# A nanobody against phosphoenolpyruvate–glycerone phosphotransferase, change by change

The target was phosphoenolpyruvate–glycerone phosphotransferase from Staphylococcaceae, or possibly one domain of it. The site lay mostly across helices and neighbouring strands, mixing hydrophobic side chains with acidic ones.

Target sequence: MTNIVIISHSKEIAEGTKALLNQMAGDVNVIVQGGVDGKIGTSYDHIQELINELTDDALCFYDIGSAEMNLDLAIEMYEGDQRIEKVQAPIVEGSFTAAVQLSVGSSIEQTLGELNKTFG

Starting nanobody: EVQLVESGGRLVRTGGSLRLSCAASGFTSSIKNVGWFRQAPGKEREVVAAVDFDTGDIWHADFVKGRFTISRDNAKNTVYLQMNSLKPEDTAVYYCAARLRLSHYSGRASNAYWGQGTQVTVSS

Modelled complex:
């Protein structure tokens, strides 16, 4: 199953979004990374580790500033075989839309199509 | 299209300093972030530093913190890497790469645009 990856400046935003998706969108794979040493920010190293451990394709959502930049760096350095897609959509509404689509068996292409229709 | 050209690489002694430039041309208003990367012969490419064009957020790899500083000047089309306290281990070809803003949510990640590289050699 395609992973939903959530990168946020805030650990609480990342974990809260994961909890919301798991409760409202059923059985979906949500992986999160947020905060640095208990503070606001993002860690390139932690994002790189997350990305390198993927065993399936990923749709990546992000909030502000260095979250997107560090995700971009991690994707650029990625040498694995999974398809990793950045999604420029609101982190909560966008990831929820993706979670609903994936939960009903939509393909990554169908899910990206719905995201474009809704947020494009 | 965006083109990137690195310059400023040369031979310097250990402990020396050097400033690299990454000059961007073409549709530069679409640049979202720029990173500096390096690759030594027979080694994997590494991320050195990066800057976000919208927020000004900066990141430096731990192995260069306190020695290297990424910056962007008033020209906004040029990104610099100030390299101080150089070590032989810093010897590499240095590349800059830019990623562009997405015009929509992504159905495909935008490709990075890479420069051709500039050689930095640090002698003992």
């Amino acid at each position: 199953m395609t992973n939903i990856v959530i990168i946020s400046h805030s650990k609480e935003i990342a974990e809260g979004t994961k909890a919301l998706l798991n409760q409202m969108a059923g059985d979906v794979n949500v992986i999160v990374q947020g905060g640095v040493d208990g503070k606001i920010g993002t860690s390139y190293d932690h994002i790189q580790e997350l990305i390198n451990e993927l065993t399936d394709d990923a749709l990546c959502f992000y909030d502000i500033g260095s979250a997107e930049m560090n995700l971009d760096l991690a994707i650029e350095m990625y040498e694995g075989d999974q398809r990793i897609e950045k999604v420029q959509a609101p982190i909560v509404e966008g990831s929820f839309t993706a979670a609903v689509q994936l939960s009903v068996g939509s393909s990554i292409e169908q899910t990206l199509g719905e995201l474009n229709k809704t947020f494009g | 299209e965006v083109q990137l050209v690195e310059s400023g690489g040369r031979l310097v002694r250990t402990g020396g300093s050097l400033r690299l430039s990454c000059a961007a041309s073409g549709f530069t208003s679409s640049i979202k972030n720029v990173g500096w990367f390096r690759q030594a012969p027979g080694k994997e490419r590494e991320v050195v530093a990066a800057v976000d064009f919208d927020t000004g957020d900066i990141w430096h790899a731990d192995f260069v913190k306190g020695r290297f500083t990424i910056s962007r000047d008033n020209a906004k089309n040029t990104v610099y890497l100030q390299m101080n306290s150089l070590k032989p281990e810093d010897t590499a070809v240095y590349y800059c790469a830019a990623r562009l803003r997405l015009s929509h949510y992504s159905g495909r990640a935008s490709n990075a645009y890479w420069g051709q590289g500039t050689q930095v050699t640090v002698s003992s």

Nothing was measured at the bench: all structures and effects on binding came from computation. A script chose the changes, applying each trial to the running best. Residues are numbered sequentially along each chain, without an antibody scheme.

## Trial 1: Asparagine 33 to leucine, leucine 102 to tyrosine

Once these changes were introduced, the nanobody became a far weaker predicted binder. Its Asn33, in the first binding loop (CDR1), had touched target Met69 and hydrogen-bonded to Asp72, while its Leu102, in CDR3, had rested against target Lys86 and Gln88. The variant could not be placed reliably, and neither change could be blamed alone.

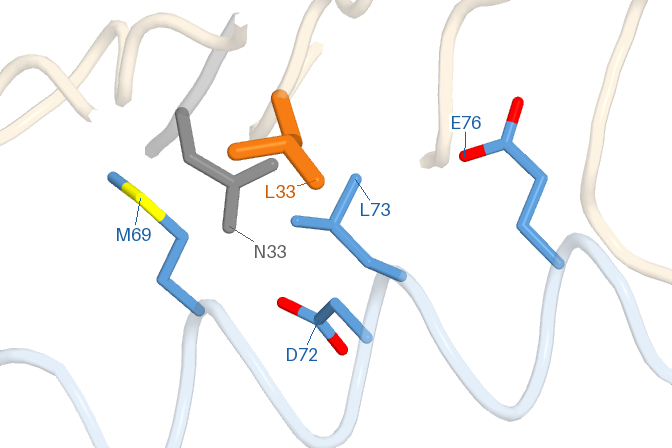
Asparagine 33 to leucine near target Met69 and Asp72, with the old side chain gray, the new one orange and target residues blue. Throughout, dashed lines are the polar contacts of just the one model drawn; the text follows the consensus of the predictions, so the two can differ.

## Trial 2: Tryptophan 59 to tyrosine

In predicted binding, the tyrosine variant was improved, and it became the running best. Trp59, in CDR2, had contacted target Tyr44 and Leu73; tyrosine kept only Tyr44. The binder's Tyr105 also lost contact with target Val87. The smaller ring may have fitted more comfortably, but the contacts did not explain the gain.

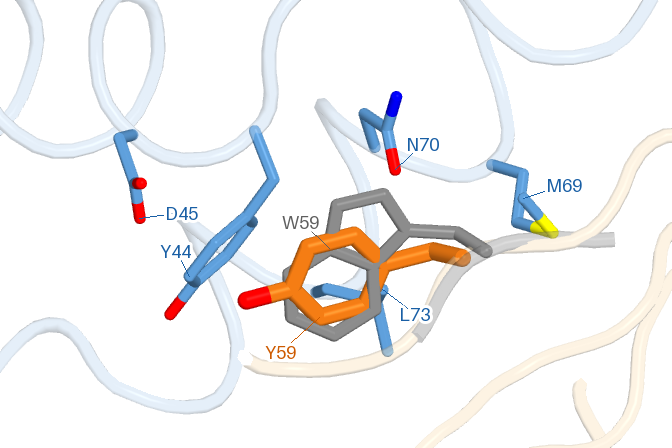
Tryptophan 59 to tyrosine, beside target Tyr44 and Leu73.

## Trial 3: Asparagine 33 to arginine

Per the model, binding after the arginine change fell far below the running best. No dependable bound arrangement emerged. Although target Asp72 offered an opposite charge, arginine was perhaps too long to reproduce asparagine's hydrogen bond there and its fit against Met69.

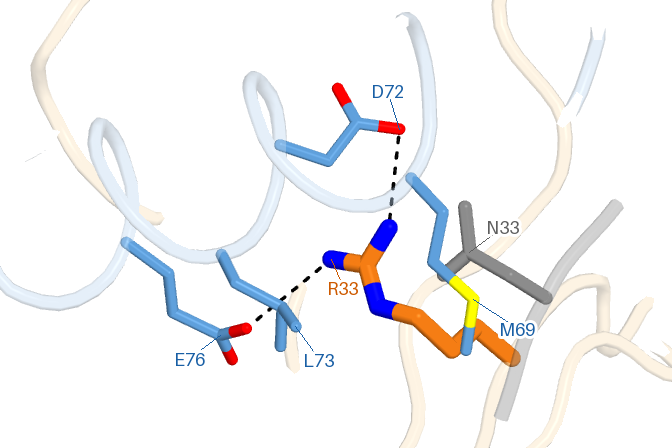
Asparagine 33 to arginine, with target Met69, Asp72 and Glu76.

## Trial 4: Alanine 50 to aspartate

With aspartate introduced, the nanobody was predicted to bind far more weakly. Ala50, in CDR2, had nestled against target Met69 and Leu73, whereas the variant's position was uncertain. Burying a charge against those greasy side chains was probably costly.

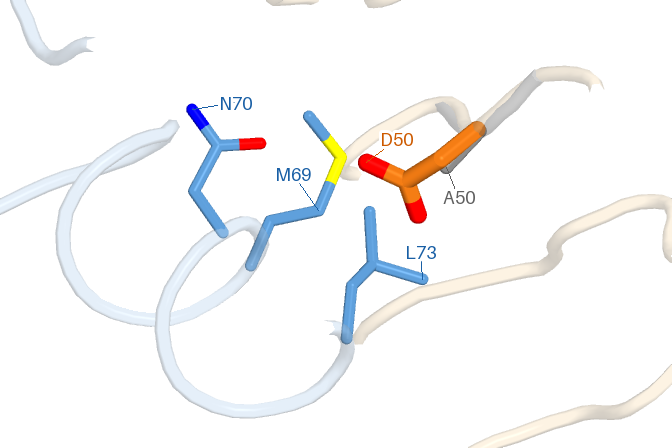
Alanine 50 to aspartate, overlaid on the earlier pose near target Met69 and Leu73.

## Trial 5: Asparagine 33 to isoleucine, arginine 108 to tryptophan

Binding-wise, this variant was severely impaired in the prediction. The binder's Ile33 touched target Met69 and Asp72 but could not supply asparagine's hydrogen bond. In CDR3, Arg108 had formed a salt bridge with target Glu85 while sitting near the like-charged Arg83; tryptophan instead leaned on both, and on Leu112. Either lost polar interaction could have mattered.

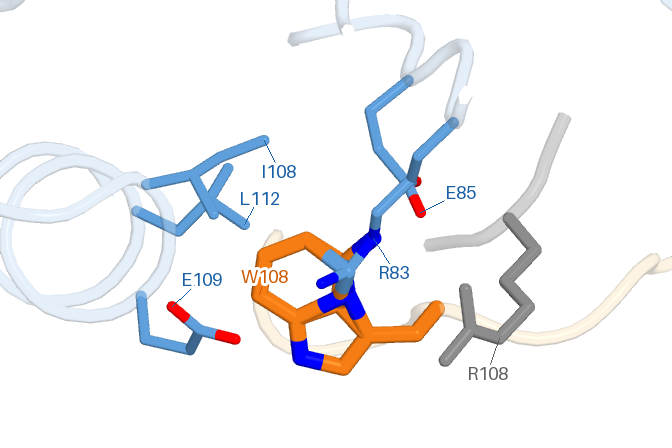
Arginine 108 to tryptophan near target Arg83, Glu85 and Leu112, with the old binder overlaid on the new pose.

## Trial 6: Aspartate 57 to leucine

Modelled binding moved sharply downward after the leucine change. Asp57, in CDR2, had touched target Ser66 and hydrogen-bonded to its backbone. A leucine side chain cannot make that bond, which may be why the variant found no convincing placement.

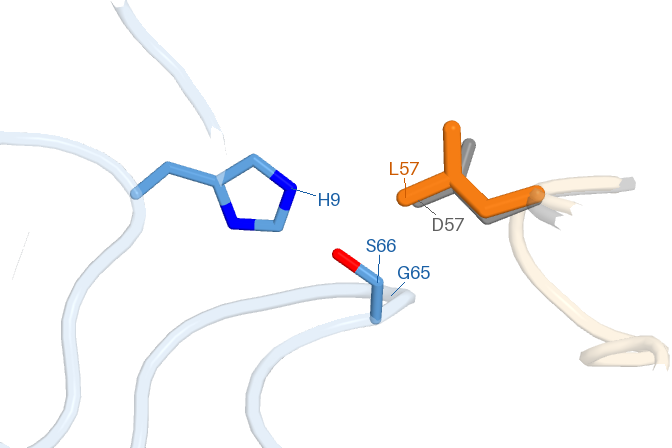
Aspartate 57 to leucine, overlaid on the earlier pose near target His9, Gly65 and Ser66.

## Trial 7: Arginine 99 to serine

Once serine replaced arginine, the nanobody became a much weaker binder in the model. Arg99, in CDR3, had lain against target Asp72 and Glu76, forming a salt bridge with the latter. The variant gave no trustworthy complex; serine was probably too short to cover this stretch of helix.

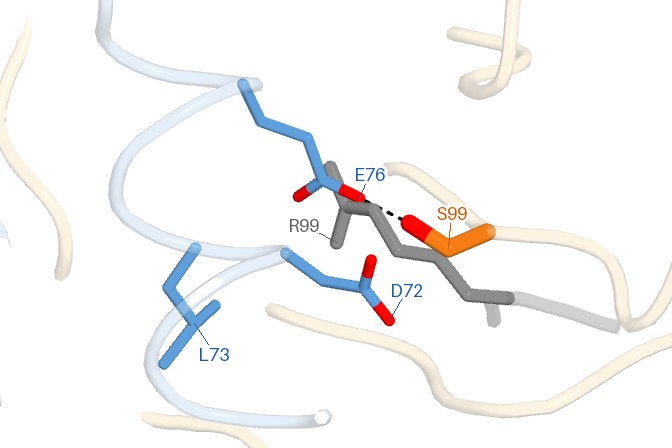
Arginine 99 to serine, with target Asp72, Leu73 and Glu76.

## Trial 8: Tyrosine 105 to valine

The valine variant showed improved predicted binding and was carried forward. This CDR3 position kept its backbone hydrogen bond with target Gln88 and its packing against Leu115 and Asn116. It gave up packing and a hydrogen bond at target Leu112, but reached Phe119.

A compact hydrophobic side chain may have let the loop settle better. Consistent with that, the binder's Gly107 gained a backbone hydrogen bond with target Lys86, and its Arg99 added a salt bridge with target Asp72.

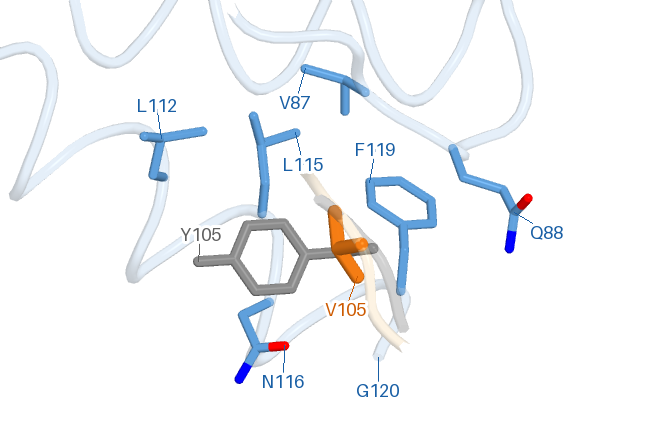
Tyrosine 105 to valine, among target Gln88, Leu112, Leu115, Asn116 and Phe119.

## Trial 9: Aspartate 52 to leucine

Relative to the running best, computed binding dropped steeply with leucine. Both side chains at this CDR2 position touched target Gly65 and Met69, so the damage seemed indirect. Perhaps displaced by the extra bulk, the binder's Thr55 and Asp57 stopped packing against target Gly65 and Ser66, respectively, and its Gly107 lost the bond with target Lys86.

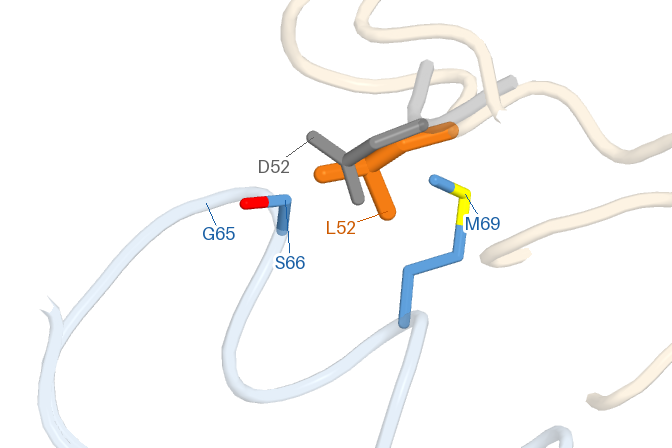
Aspartate 52 to leucine, beside target Gly65, Ser66 and Met69.

## Trial 10: Aspartate 57 to isoleucine, alanine 109 to serine

These changes together made the nanobody a weaker predicted binder. Its Ile57 lay against target Gly65 and Ser66 without aspartate's hydrogen bond. In CDR3, Ala109 had touched target Ile75, while serine found no consistent partner. Either loss might have contributed.

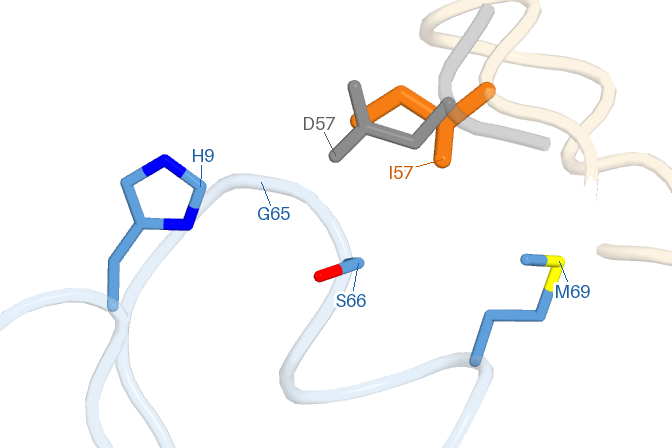
Aspartate 57 to isoleucine, near target Gly65 and Ser66.

## Trial 11: Aspartate 57 to proline, isoleucine 58 to proline

In modelled binding, the double proline variant was impaired. The binder's Pro57 only grazed target Ser66 and Met69, and position 58 remained at the fringe of Met69. Losing the hydrogen bond to target Ser66 was again a plausible cause, though prolines could also have strained CDR2.

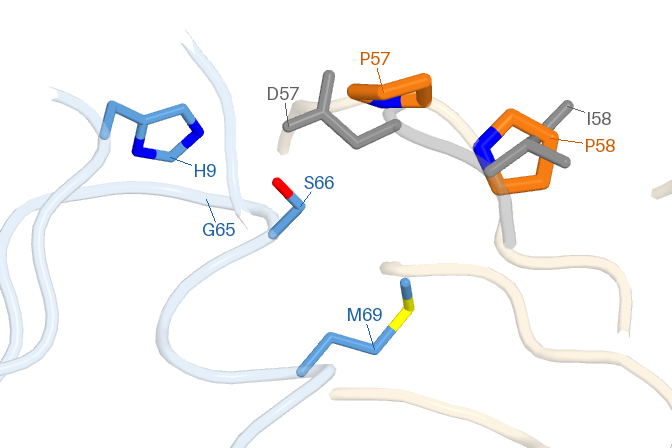
Aspartate 57 and isoleucine 58 to proline, near target Ser66 and Met69.

## Trial 12: Alanine 50 to valine

Per the model, binding moved far downward with valine, and the variant could not be positioned with confidence. Valine's chemistry should have suited alanine's partners, target Met69 and Leu73. Together with the aspartate result, this suggested there was little room for more than a methyl group.

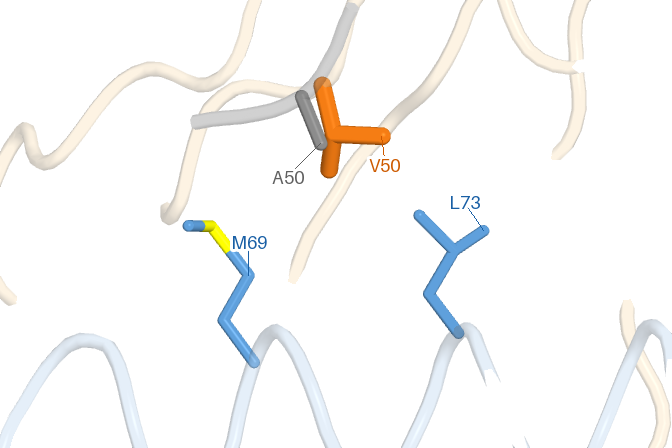
Alanine 50 to valine, beside target Met69 and Leu73.

## Trial 13: Arginine 99 to tryptophan, valine 105 to isoleucine

Once both changes were introduced, the nanobody became a tighter predicted binder and the new running best. Its Trp99 gave up arginine's salt bridges but spread across target Asp72, Leu73 and Glu76. Its Ile105 kept valine's contacts and added target Ala89. Broader packing apparently outweighed the lost charge pairing, although neither change was tested alone.

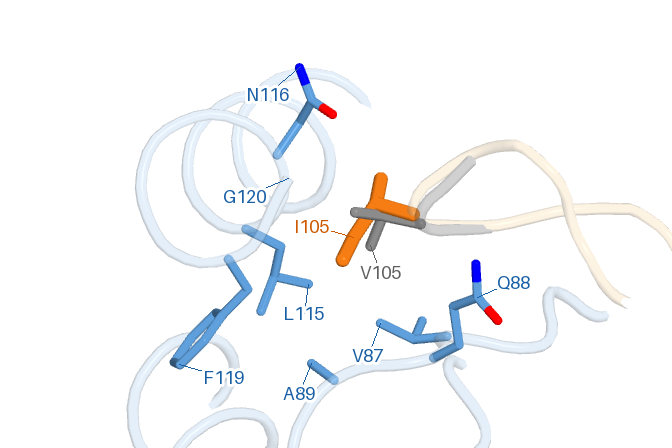
Valine 105 to isoleucine, among target Ala89, Leu115, Asn116 and Phe119.

## Trial 14: Tryptophan 99 to leucine, leucine 102 to aspartate

Binding-wise, this pair was predicted to leave the nanobody impaired. Its Leu99 still met target Asp72 and Leu73 but no longer reached Glu76. Its Asp102 retained a backbone hydrogen bond to target Gln88 while losing leucine's packing against Lys86 and Gln88. Both changes thinned the interface, so both may have contributed.

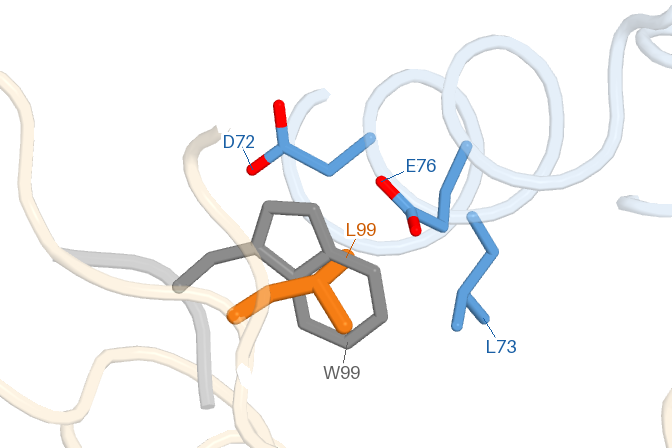
Tryptophan 99 to leucine, with target Asp72, Leu73 and Glu76.

## Trial 15: Aspartate 52 to alanine, isoleucine 105 to methionine

Computed binding moved neither appreciably up nor down after these changes, and the running best stayed. The binder's Ala52 preserved contact with target Gly65 and Met69. Its Met105 traded target Ala89 for packing against Val87 and Gln88, losing the backbone bond with Gln88. Both changes may have been tolerated, or their effects may have cancelled.

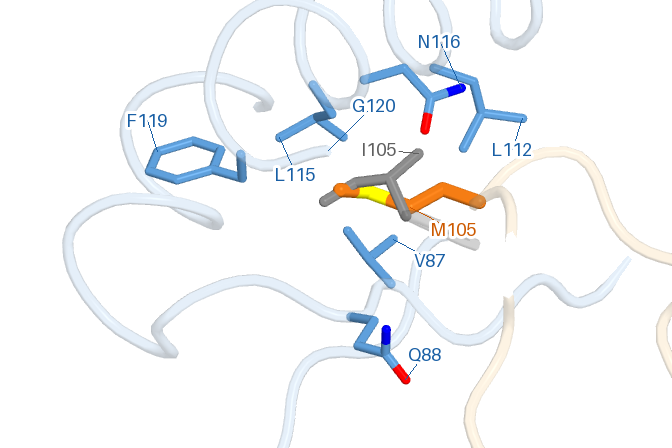
Isoleucine 105 to methionine, among target Val87, Gln88, Leu115 and Phe119.

## Trial 16: Tyrosine 59 to tryptophan, alanine 109 to proline

With this pair in place, the nanobody was expected to bind far more weakly. Its Trp59 regained target Leu73 alongside Tyr44, but its Asp52 and Thr55 lost target Met69 and Gly65, respectively. Binder position 109 merely brushed the target before and after. The result echoed the earlier preference for tyrosine, though proline might also have distorted CDR3.

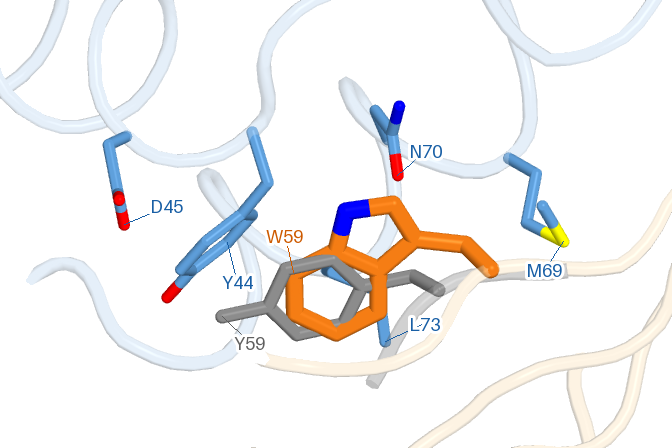
Tyrosine 59 to tryptophan, near target Tyr44, Met69 and Leu73.

## Trial 17: Threonine 55 to alanine

In predicted binding, the alanine variant was essentially unchanged, and it was not kept. Thr55, in CDR2, had rested on target Gly65, which alanine scarcely reached. That contact apparently contributed little.

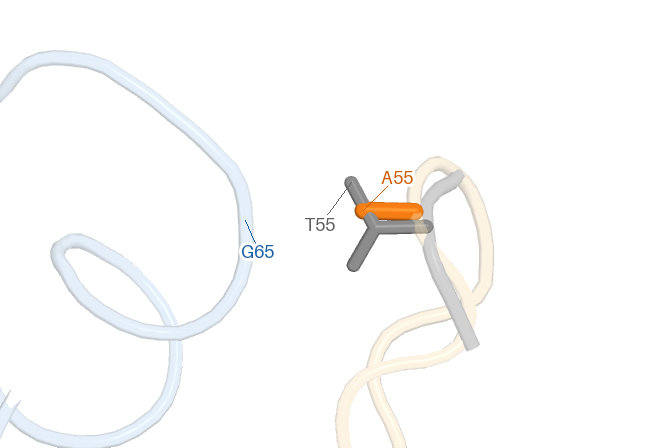
Threonine 55 to alanine, beside target Gly65.

## The resulting design

The overall best came from trial 13 and carried tryptophan 59 to tyrosine, arginine 99 to tryptophan and tyrosine 105 to isoleucine, by way of valine. It was predicted to bind far better than the start, with a confidently modelled interface.

Final nanobody: EVQLVESGGRLVRTGGSLRLSCAASGFTSSIKNVGWFRQAPGKEREVVAAVDFDTGDIYHADFVKGRFTISRDNAKNTVYLQMNSLKPEDTAVYYCAAWLRLSHISGRASNAYWGQGTQVTVSS

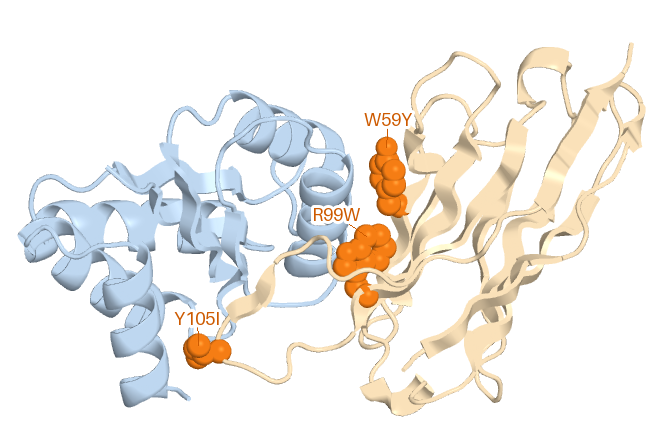
The whole final complex, with the target pale blue, the binder pale orange and side chains that differ from the start as orange spheres.

## What this target wants from a binder

Along the target helix carrying Met69, Asp72, Leu73 and Glu76, the predictions favored a short hydrogen-bonding asparagine at binder position 33, a tiny alanine at 50 and a large side chain at 99, where the best design had tryptophan. The binder's framework residues Phe37, Val47 and Trp114 also contacted this helix but were never varied.

In CDR2, they favored aspartate at 57, hydrogen-bonded to the backbone of target Ser66, and tyrosine over tryptophan at 59, against target Tyr44. In CDR3, they favored an aliphatic side chain at 105 facing target Leu115 and Phe119, accompanied by leucine at 102 and backbone hydrogen bonds to target Lys86 and Gln88.

The predictions argued against enlarging binder residue 50, placing leucine at 52, shrinking 99 to serine or giving up the hydrogen bonds at 33 and 57. Matching the target's charge or greasiness seemed to help only when the side chain also fitted the space.